The target is a PadR family transcriptional regulator from Thermomonosporaceae, or possibly one domain of it. Its site spans helices, strands and loops, and mixes aromatic side chains with charged ones. The binder is a miniprotein of 92 residues.

Target sequence: MRSVVRLLQPCLLLLLSERPGHGYALIEHLRSFGLLLQDDPGAVYRALRELERRGLVEARWEPNPAGPARKVYSITGPGLAALTDWARDLEALRKLLDSYMSRYQSLASAWFGHSSSRGLWAP

Starting binder: SQEEKEAILDRIESYILSQGFSVMMYYPDNKDKDPEKAEKKRKEYFSFYLGPDYEGPDLDPDDEDYDDKAMNYYMSKLRARLKKLRAEILAQ

Here is the predicted structure of the unmutated complex.
């Protein structure tokens, strides 16, 4: 769970690299990634605040004729650079996870292969 | 159809939650500039959905995490209210 929260900033930058967005739309998109298994808008607020503090995103308030004004975020040039760095780190993690799963699947195949109806030493 | 009814409710609930989140973002961004407007906007929005005698969170405003915790408090209350309203609407 804590590892998923650490991915909030990279995923927010990725979403904002595609187009500007307001906070709740970003929450809904993060949920579609499977990153928000429980509602935690405070964590998303904290991530957006930190990205803004670091100058990786910028924000402006837009009027909303149907209700309260919305804070709309946009990625910055430094934000795009940070996204590239994080993409490199995530690719390294993906390779590690792939190696783990490949090794596990080989072991699981051996275990369940032995339990086949053909017996222990089936060809 | 029931599927269409639930889709409409999903859209309405998402809209209300989006407004609540924006109201919660407005307060920390604007409380130094215009604290009365920031507090009024928050109180009016949440009083409408949670009732006029709605109680705010028991949180220290000087807490470093106040805004995060307040966000979670108010949004949790709003979601609970919407869940109850959804159940009442679908029971008709």
């Amino acid at each position: 769970m804590r590892s998923v929260v650490r991915l909030l900033q990279p995923c927010l930058l990725l979403l904002l690299s595609e187009r500007p967005g307001h906070g709740y739309a970003l929450i809904e998109h993060l949920r579609s990634f499977g990153l928000l298994l429980q509602d935690d808008p405070g964590a998303v607020y904290r991530a957006l605040r930190e990205l803004e503090r670091r100058g990786l995103v910028e924000a402006r308030w837009e009027p909303n004729p149907a209700g309260p004004a919305r804070k709309v975020y946009s990625i910055t040039g430094p934000g795009l650079a940070a996204l590239t760095d994080w993409a490199r780190d995530l690719e390294a993690l993906r390779k590690l996870l792939d190696s783990y799963m490949s090794r596990y699947q080989s072991l699981a195949s051996a275990w369940f292969g032995h339990s086949s109806s053909r017996g222990l030493w089936a060809p | 159809s029931q599927e269409e009814k639930e889709a409409i409710l999903d859209r309405i609930e998402s809209y209300i939650l989006s407004q609540g989140f924006s109201v919660m973002m407005y307060y920390p961004d604007n409380k130094d500039k215009d604290p009365e407007k920031a507090e009024k906007k928050r109180k009016e929005y949440f009083s409408f959905y949670l009732g006029p005698d709605y109680e705010g969170p028991d949180l220290d405003p000087d807490d470093e995490d106040y805004d995060d915790k307040a966000m979670n408090y108010y949004m949790s209350k709003l979601r609970a209210r919407l869940k109850k309203l959804r159940a009442e609407i679908l029971a008709q």

All structures here are computed, and every gain, loss or tie is an estimate rather than a measurement. Each step alters the current lead, the best design so far. Swapped residues are always the binder's, and the residues they touch are the target's.

The first step puts methionine in place of Tyr26, whose ring rests against the target's Trp61. For binding to the target, the swap is predicted to be harmful. No reliable bound arrangement emerges, perhaps because a flexible chain is a poor substitute for a flat ring against tryptophan.

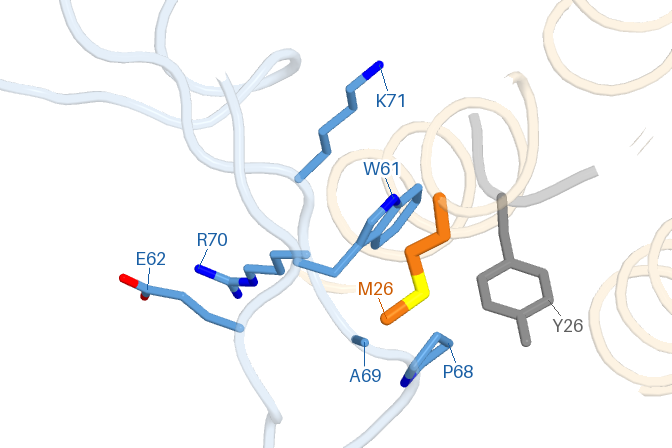
Methionine in place of Tyr26, overlaid on the lead's pose near target Trp61, with the old side chain gray, the new one orange and the target's residues blue. In every panel, a dashed line is a polar contact in that particular model; the text goes by what most predictions agree on, which may be fewer bonds.

Next come phenylalanine in place of Tyr15, alanine in place of Ser22 and glutamate in place of Asp29. Tyr15 hydrogen-bonds to the backbone of Ala66, Ser22 only grazes the target, and Asp29 hydrogen-bonds to Trp61 and forms a salt bridge with Lys71. If these swaps are introduced, binding is expected to weaken. The placement becomes uncertain, and although removing a hydroxyl or lengthening the acid could disturb those bonds, neither change is isolated.

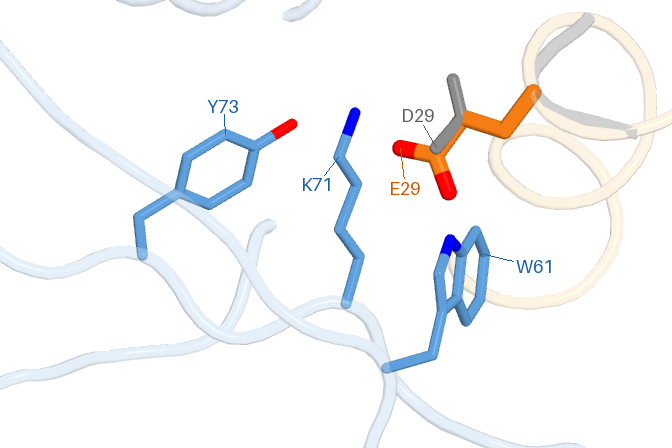
Glutamate in place of Asp29, overlaid on the lead's pose near target Trp61 and Lys71.

Glutamate in place of Asp68 lengthens an acid that lies against the target's Tyr45 and pairs with Arg46. According to the prediction, this makes the binder worse at holding the target. The complex cannot be modelled with confidence, so keeping the charge seems insufficient in this setting.

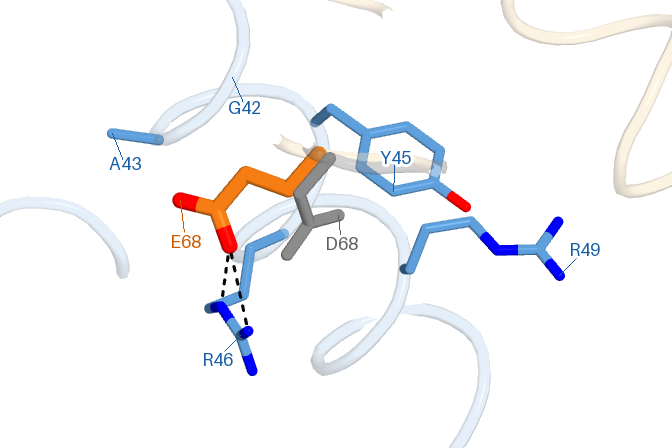
Glutamate in place of Asp68, beside target Tyr45 and Arg46.

The following step combines arginine in place of Phe21, glutamate in place of Asp29 and isoleucine in place of Asn72. Phe21 nestles among Gly23, Tyr24, Ile27 and Pro41, Asp29 holds Trp61 and Lys71, and Asn72 hydrogen-bonds to Asp40 and the backbone of Gly42. Under this variant, interaction is predicted to be disfavoured. No dependable pose is found. A charge in a largely nonpolar pocket and the loss of a hydrogen-bonding amide are both plausible causes.

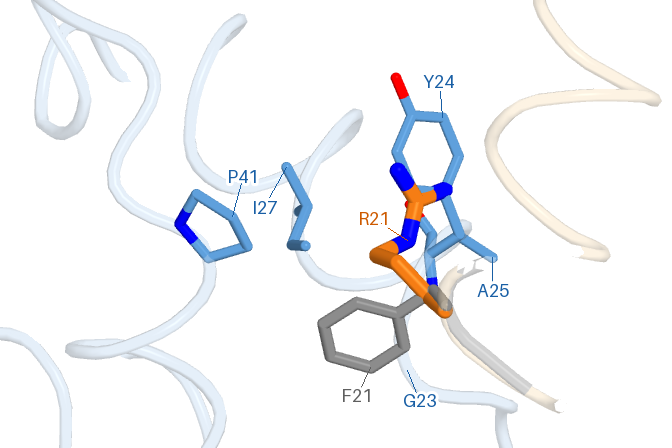
Arginine in place of Phe21, overlaid on the lead's pose near target Tyr24, Ile27 and Pro41.

Tyrosine in place of Phe21 alters the same pocket residue, alongside glutamate in place of Asp29 and glutamine in place of Arg79, the salt-bridge partner of Asp39. In the model, this variant engages the target less strongly than the current lead. Its docking is unresolved. The added hydroxyl, the longer acid or the missing positive charge could each contribute.

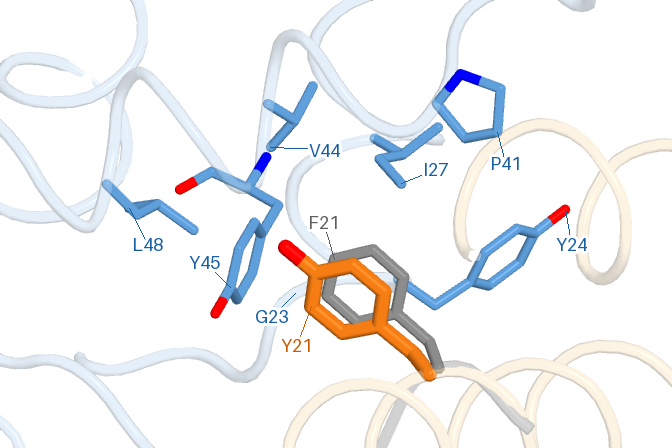
Tyrosine in place of Phe21, among target Tyr24, Ile27, Pro41 and Tyr45.

Glycine in place of Pro52 changes a loop residue with no lasting target contact. Of the two, the current lead and the variant, neither is predicted to be the better binder. Glycine also stays clear of the target, which probably explains the tie. The binder's Arg79 gains a hydrogen bond to the backbone of Gln38, but the lead is unchanged.

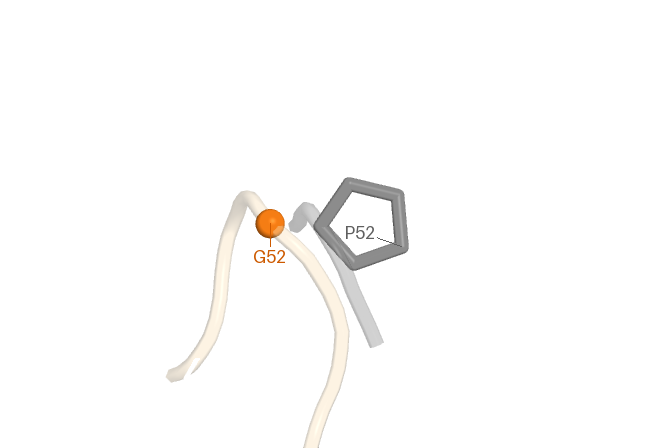
Glycine in place of Pro52, with no target residue near enough to draw.

Phenylalanine in place of Arg79 replaces the side chain that lies along Asp39 and balances its charge. The computed effect on binding is harmful. The binder has no convincing placement, and since a ring cannot form a salt bridge, the result suggests that the charge pair matters.

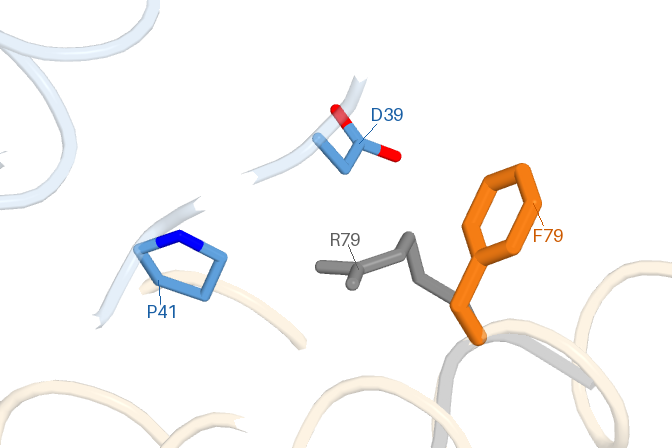
Phenylalanine in place of Arg79, overlaid on the lead's pose near target Asp39 and Pro41.

The next variant has proline in place of Ser18, asparagine in place of Phe21 and leucine in place of Met71. Ser18 touches Tyr24, Phe21 fills the pocket beside it, and Met71 covers Pro41, Gly42 and the target's Tyr45. With these swaps, binding is expected to weaken. No trustworthy complex results. Proline may disrupt the first helix and asparagine may underfill the pocket, though the effects cannot be separated.

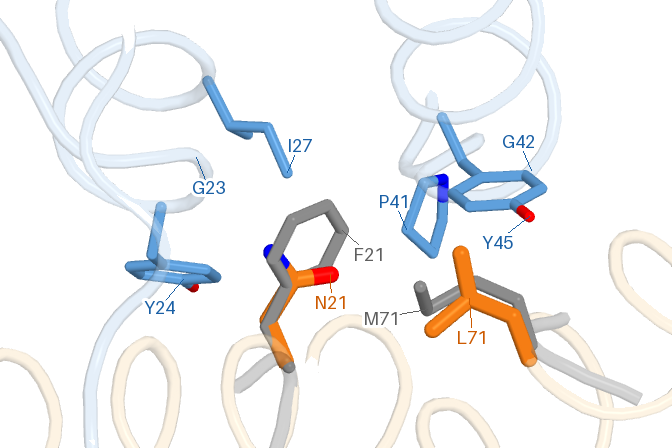
Asparagine in place of Phe21 and leucine in place of Met71, overlaid on the lead's pose near target Tyr24, Pro41 and Tyr45.

Glutamine in place of Tyr26 arrives with phenylalanine in place of the binder's Tyr45 and phenylalanine in place of Met71. Tyr26 leans on Trp61, the binder's Tyr45 has no consistent contact, and Met71 lies over Pro41, Gly42 and the target's Tyr45. The prediction makes this binder worse at holding the target. Its position is again uncertain, possibly because Trp61 loses its aromatic partner or a rigid ring fits poorly at position 71.

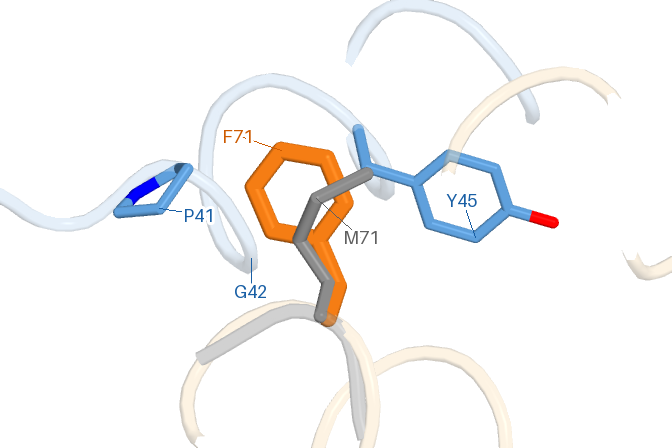
Phenylalanine in place of Met71, overlaid on the lead's pose near target Pro41, Gly42 and Tyr45.

Glutamate in place of Met25 puts an acid where methionine sits among the target's Tyr45, Trp61, Lys71 and Tyr73. Under this variant, the predicted interaction is strongly favoured, and it becomes the current lead. Glutamate still packs against Tyr45, Trp61 and Lys71, and now hydrogen-bonds to Tyr73. Elsewhere, the binder's Ser18 bonds to His22, its Phe21 reaches the target's Tyr45, and its own Tyr45 meets Pro68. The pocket appears to reward a polar tip that can accept a bond from the tyrosine hydroxyl, and the nearby lysine may help accommodate the charge.

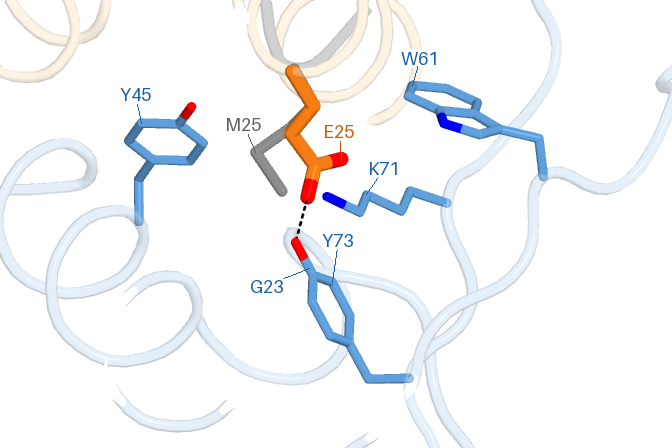
Glutamate in place of Met25, among target Tyr45, Trp61, Lys71 and Tyr73.

On this new background, phenylalanine in place of Gln19 changes a residue that rests on Pro68. The variant is computed to engage the target far less strongly than the current lead. It has no reliable pose, which may mean that this target loop needs a slimmer, polar neighbour.

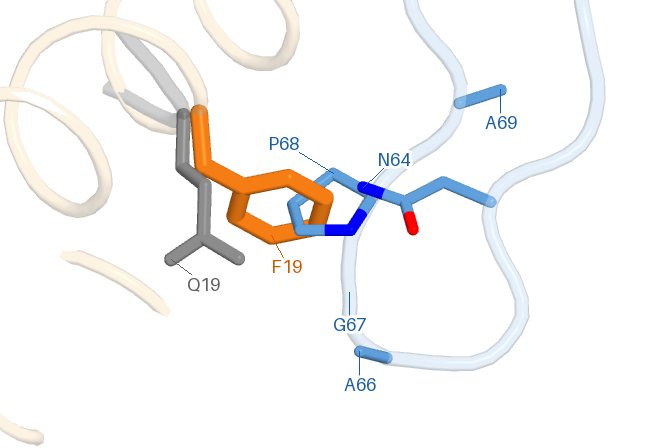
Phenylalanine in place of Gln19, overlaid on the lead's pose near target Ala66, Gly67 and Pro68.

Valine in place of Glu25 substitutes a short, branched side chain for the acid bonded to Tyr73. Of the two designs, the better predicted binder is the current lead, by a wide margin. Valine still touches the target's Tyr45, Trp61 and Lys71, but the hydrogen bond is gone, the binder shifts, and its Tyr45 leaves Pro68. Packing alone seems inadequate here.

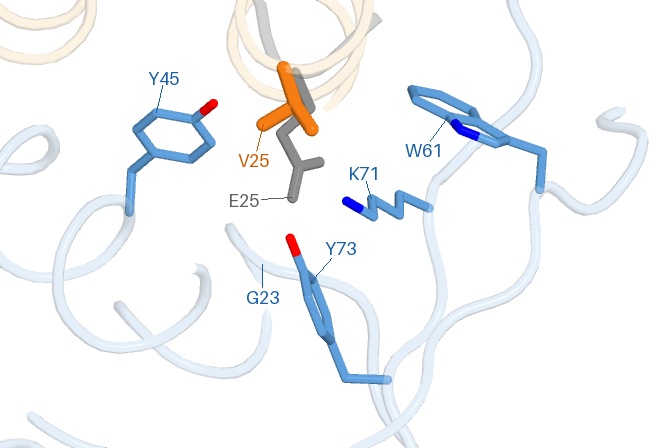
Valine in place of Glu25, among target Tyr45, Trp61, Lys71 and Tyr73.

Leucine in place of Glu25 offers the same pocket a larger hydrocarbon, again replacing the partner of Tyr73. For binding, the swap is predicted to be very harmful. Leucine keeps the packing but cannot make the hydrogen bond. The binder's Asp67 and Asp68 gain contact with the target's Tyr45, while its Phe21 loses that contact and its Ser18 releases His22. Methionine, valine and leucine all trail glutamate, pointing to the carboxylate rather than size.

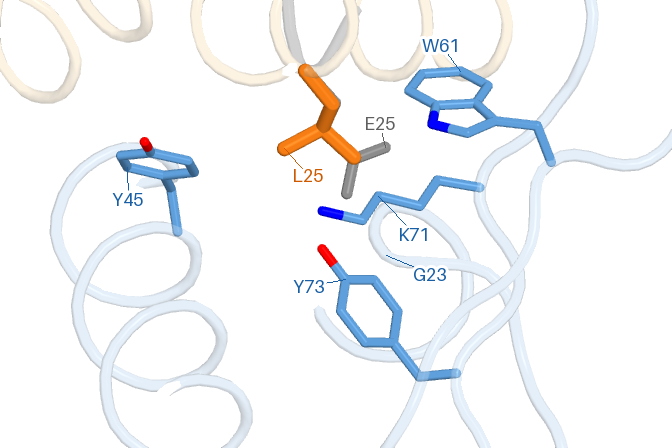
Leucine in place of Glu25, among target Tyr45, Trp61, Lys71 and Tyr73.

Another step brings valine in place of Tyr15, glutamate in place of Gln19 and tyrosine in place of Met71. Tyr15 now only brushes Asn64, Ala66 and Gly67, Gln19 rests on Pro68, and Met71 covers Pro41, Gly42 and the target's Tyr45. If these swaps are made, modelled binding weakens sharply. No credible arrangement is found. Altering Gln19 and crowding position 71 are both suspects, but neither can be singled out.

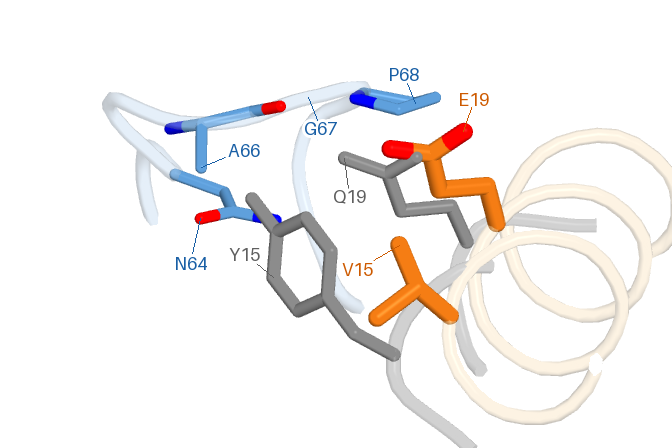
Glutamate in place of Gln19 and valine in place of Tyr15, beside target Asn64, Ala66 and Pro68.

Glutamate in place of Tyr15 is then combined with phenylalanine in place of Tyr26 and glutamate in place of Asp68. Tyr15 skims the loop around Ala66, Tyr26 lies on Trp61, and Asp68 pairs with Arg46. According to the prediction, this binder is better at holding the target, and all three swaps are carried forward. Glu15 forms a salt bridge with Arg70, and Phe26 preserves the ring against Trp61. Glu68 keeps Arg46 and reaches Gly42, though it nears the like charge of Asp40, while the binder's Asp67 settles against the target's Tyr45. Credit cannot be assigned, especially as Glu68 alone was unfavourable on the starting design.

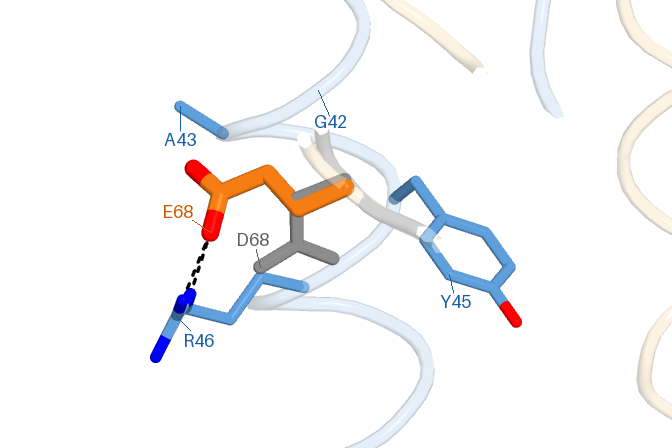
Glutamate in place of Asp68, beside target Gly42, Tyr45 and Arg46.

Next are aspartate in place of Ser18, glutamine in place of Ser22 and glutamine in place of Asn72. Ser18 touches Tyr24, Ser22 lightly meets Trp61, Ala69 and Arg70, and Asn72 bonds to Asp40 and the backbone of Gly42. Under this variant, interaction is expected to be strongly disfavoured. Asp18 bonds to His22 and Gln22 presses on Arg70, while Gln72 keeps Gly42 and touches Pro41 but loses Asp40. The binder's Glu15 also loses Arg70, and its Gln19 loses a backbone bond to Ala66. The larger side chains may displace better interactions than they create.

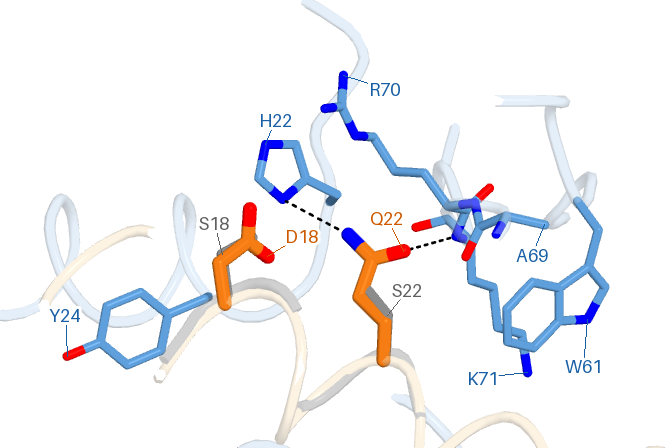
Glutamine in place of Ser22 and aspartate in place of Ser18, near target His22, Tyr24 and Arg70.

Aspartate in place of Glu15 shortens the acid paired with Arg70. The variant is predicted to engage the target about as strongly as the current lead, which stays. Aspartate makes no persistent contact, so this salt bridge probably contributes little.

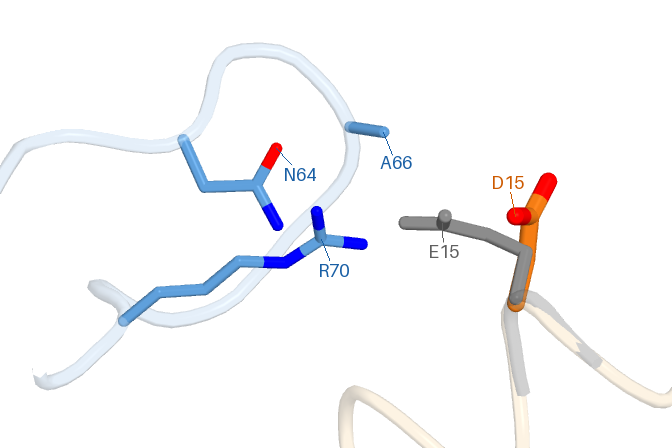
Aspartate in place of Glu15, near target Asn64, Ala66 and Arg70.

The best design overall has Glu15, Glu25, Phe26 and Glu68. It is predicted to bind far better than the starting design, with a confidently modelled interface.

Final binder: SQEEKEAILDRIESEILSQGFSVMEFYPDNKDKDPEKAEKKRKEYFSFYLGPDYEGPDLDPDDEDYDEKAMNYYMSKLRARLKKLRAEILAQ

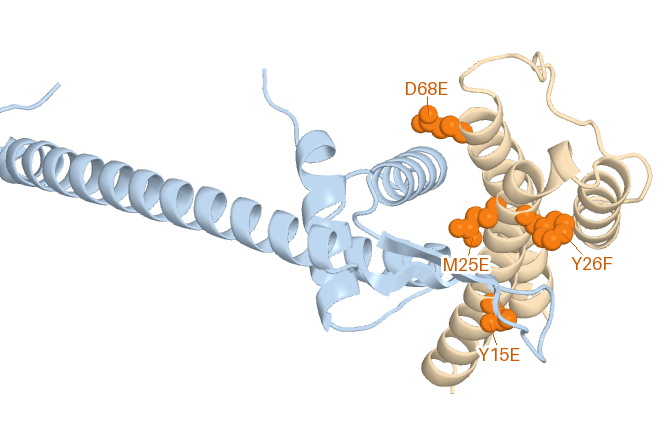
The whole final complex, with the target pale blue, the binder pale orange and the side chains that differ from the start as orange spheres.

Above all, the predictions favour glutamate at binder position 25, packed among the target's Tyr45, Trp61 and Lys71 and bonded to Tyr73. They also favour an aromatic ring at 26 against Trp61, glutamine at 19 beside Ala66 and Pro68, and arginine at 79 opposite Asp39. The binder's Phe21 and Met71 supply nonpolar packing around Pro41, while its Asp29 and Asn72 make polar contacts, although these four were changed only in combinations. An acid at 68 pairs with Arg46, with the preferred length apparently depending on its surroundings, and positions 15 and 52 look more forgiving. The predictions argue against nonpolar side chains at 25, methionine at 26, phenylalanine at 19 or 79, and enlarging the small polar residues at 18, 22 and 72 together.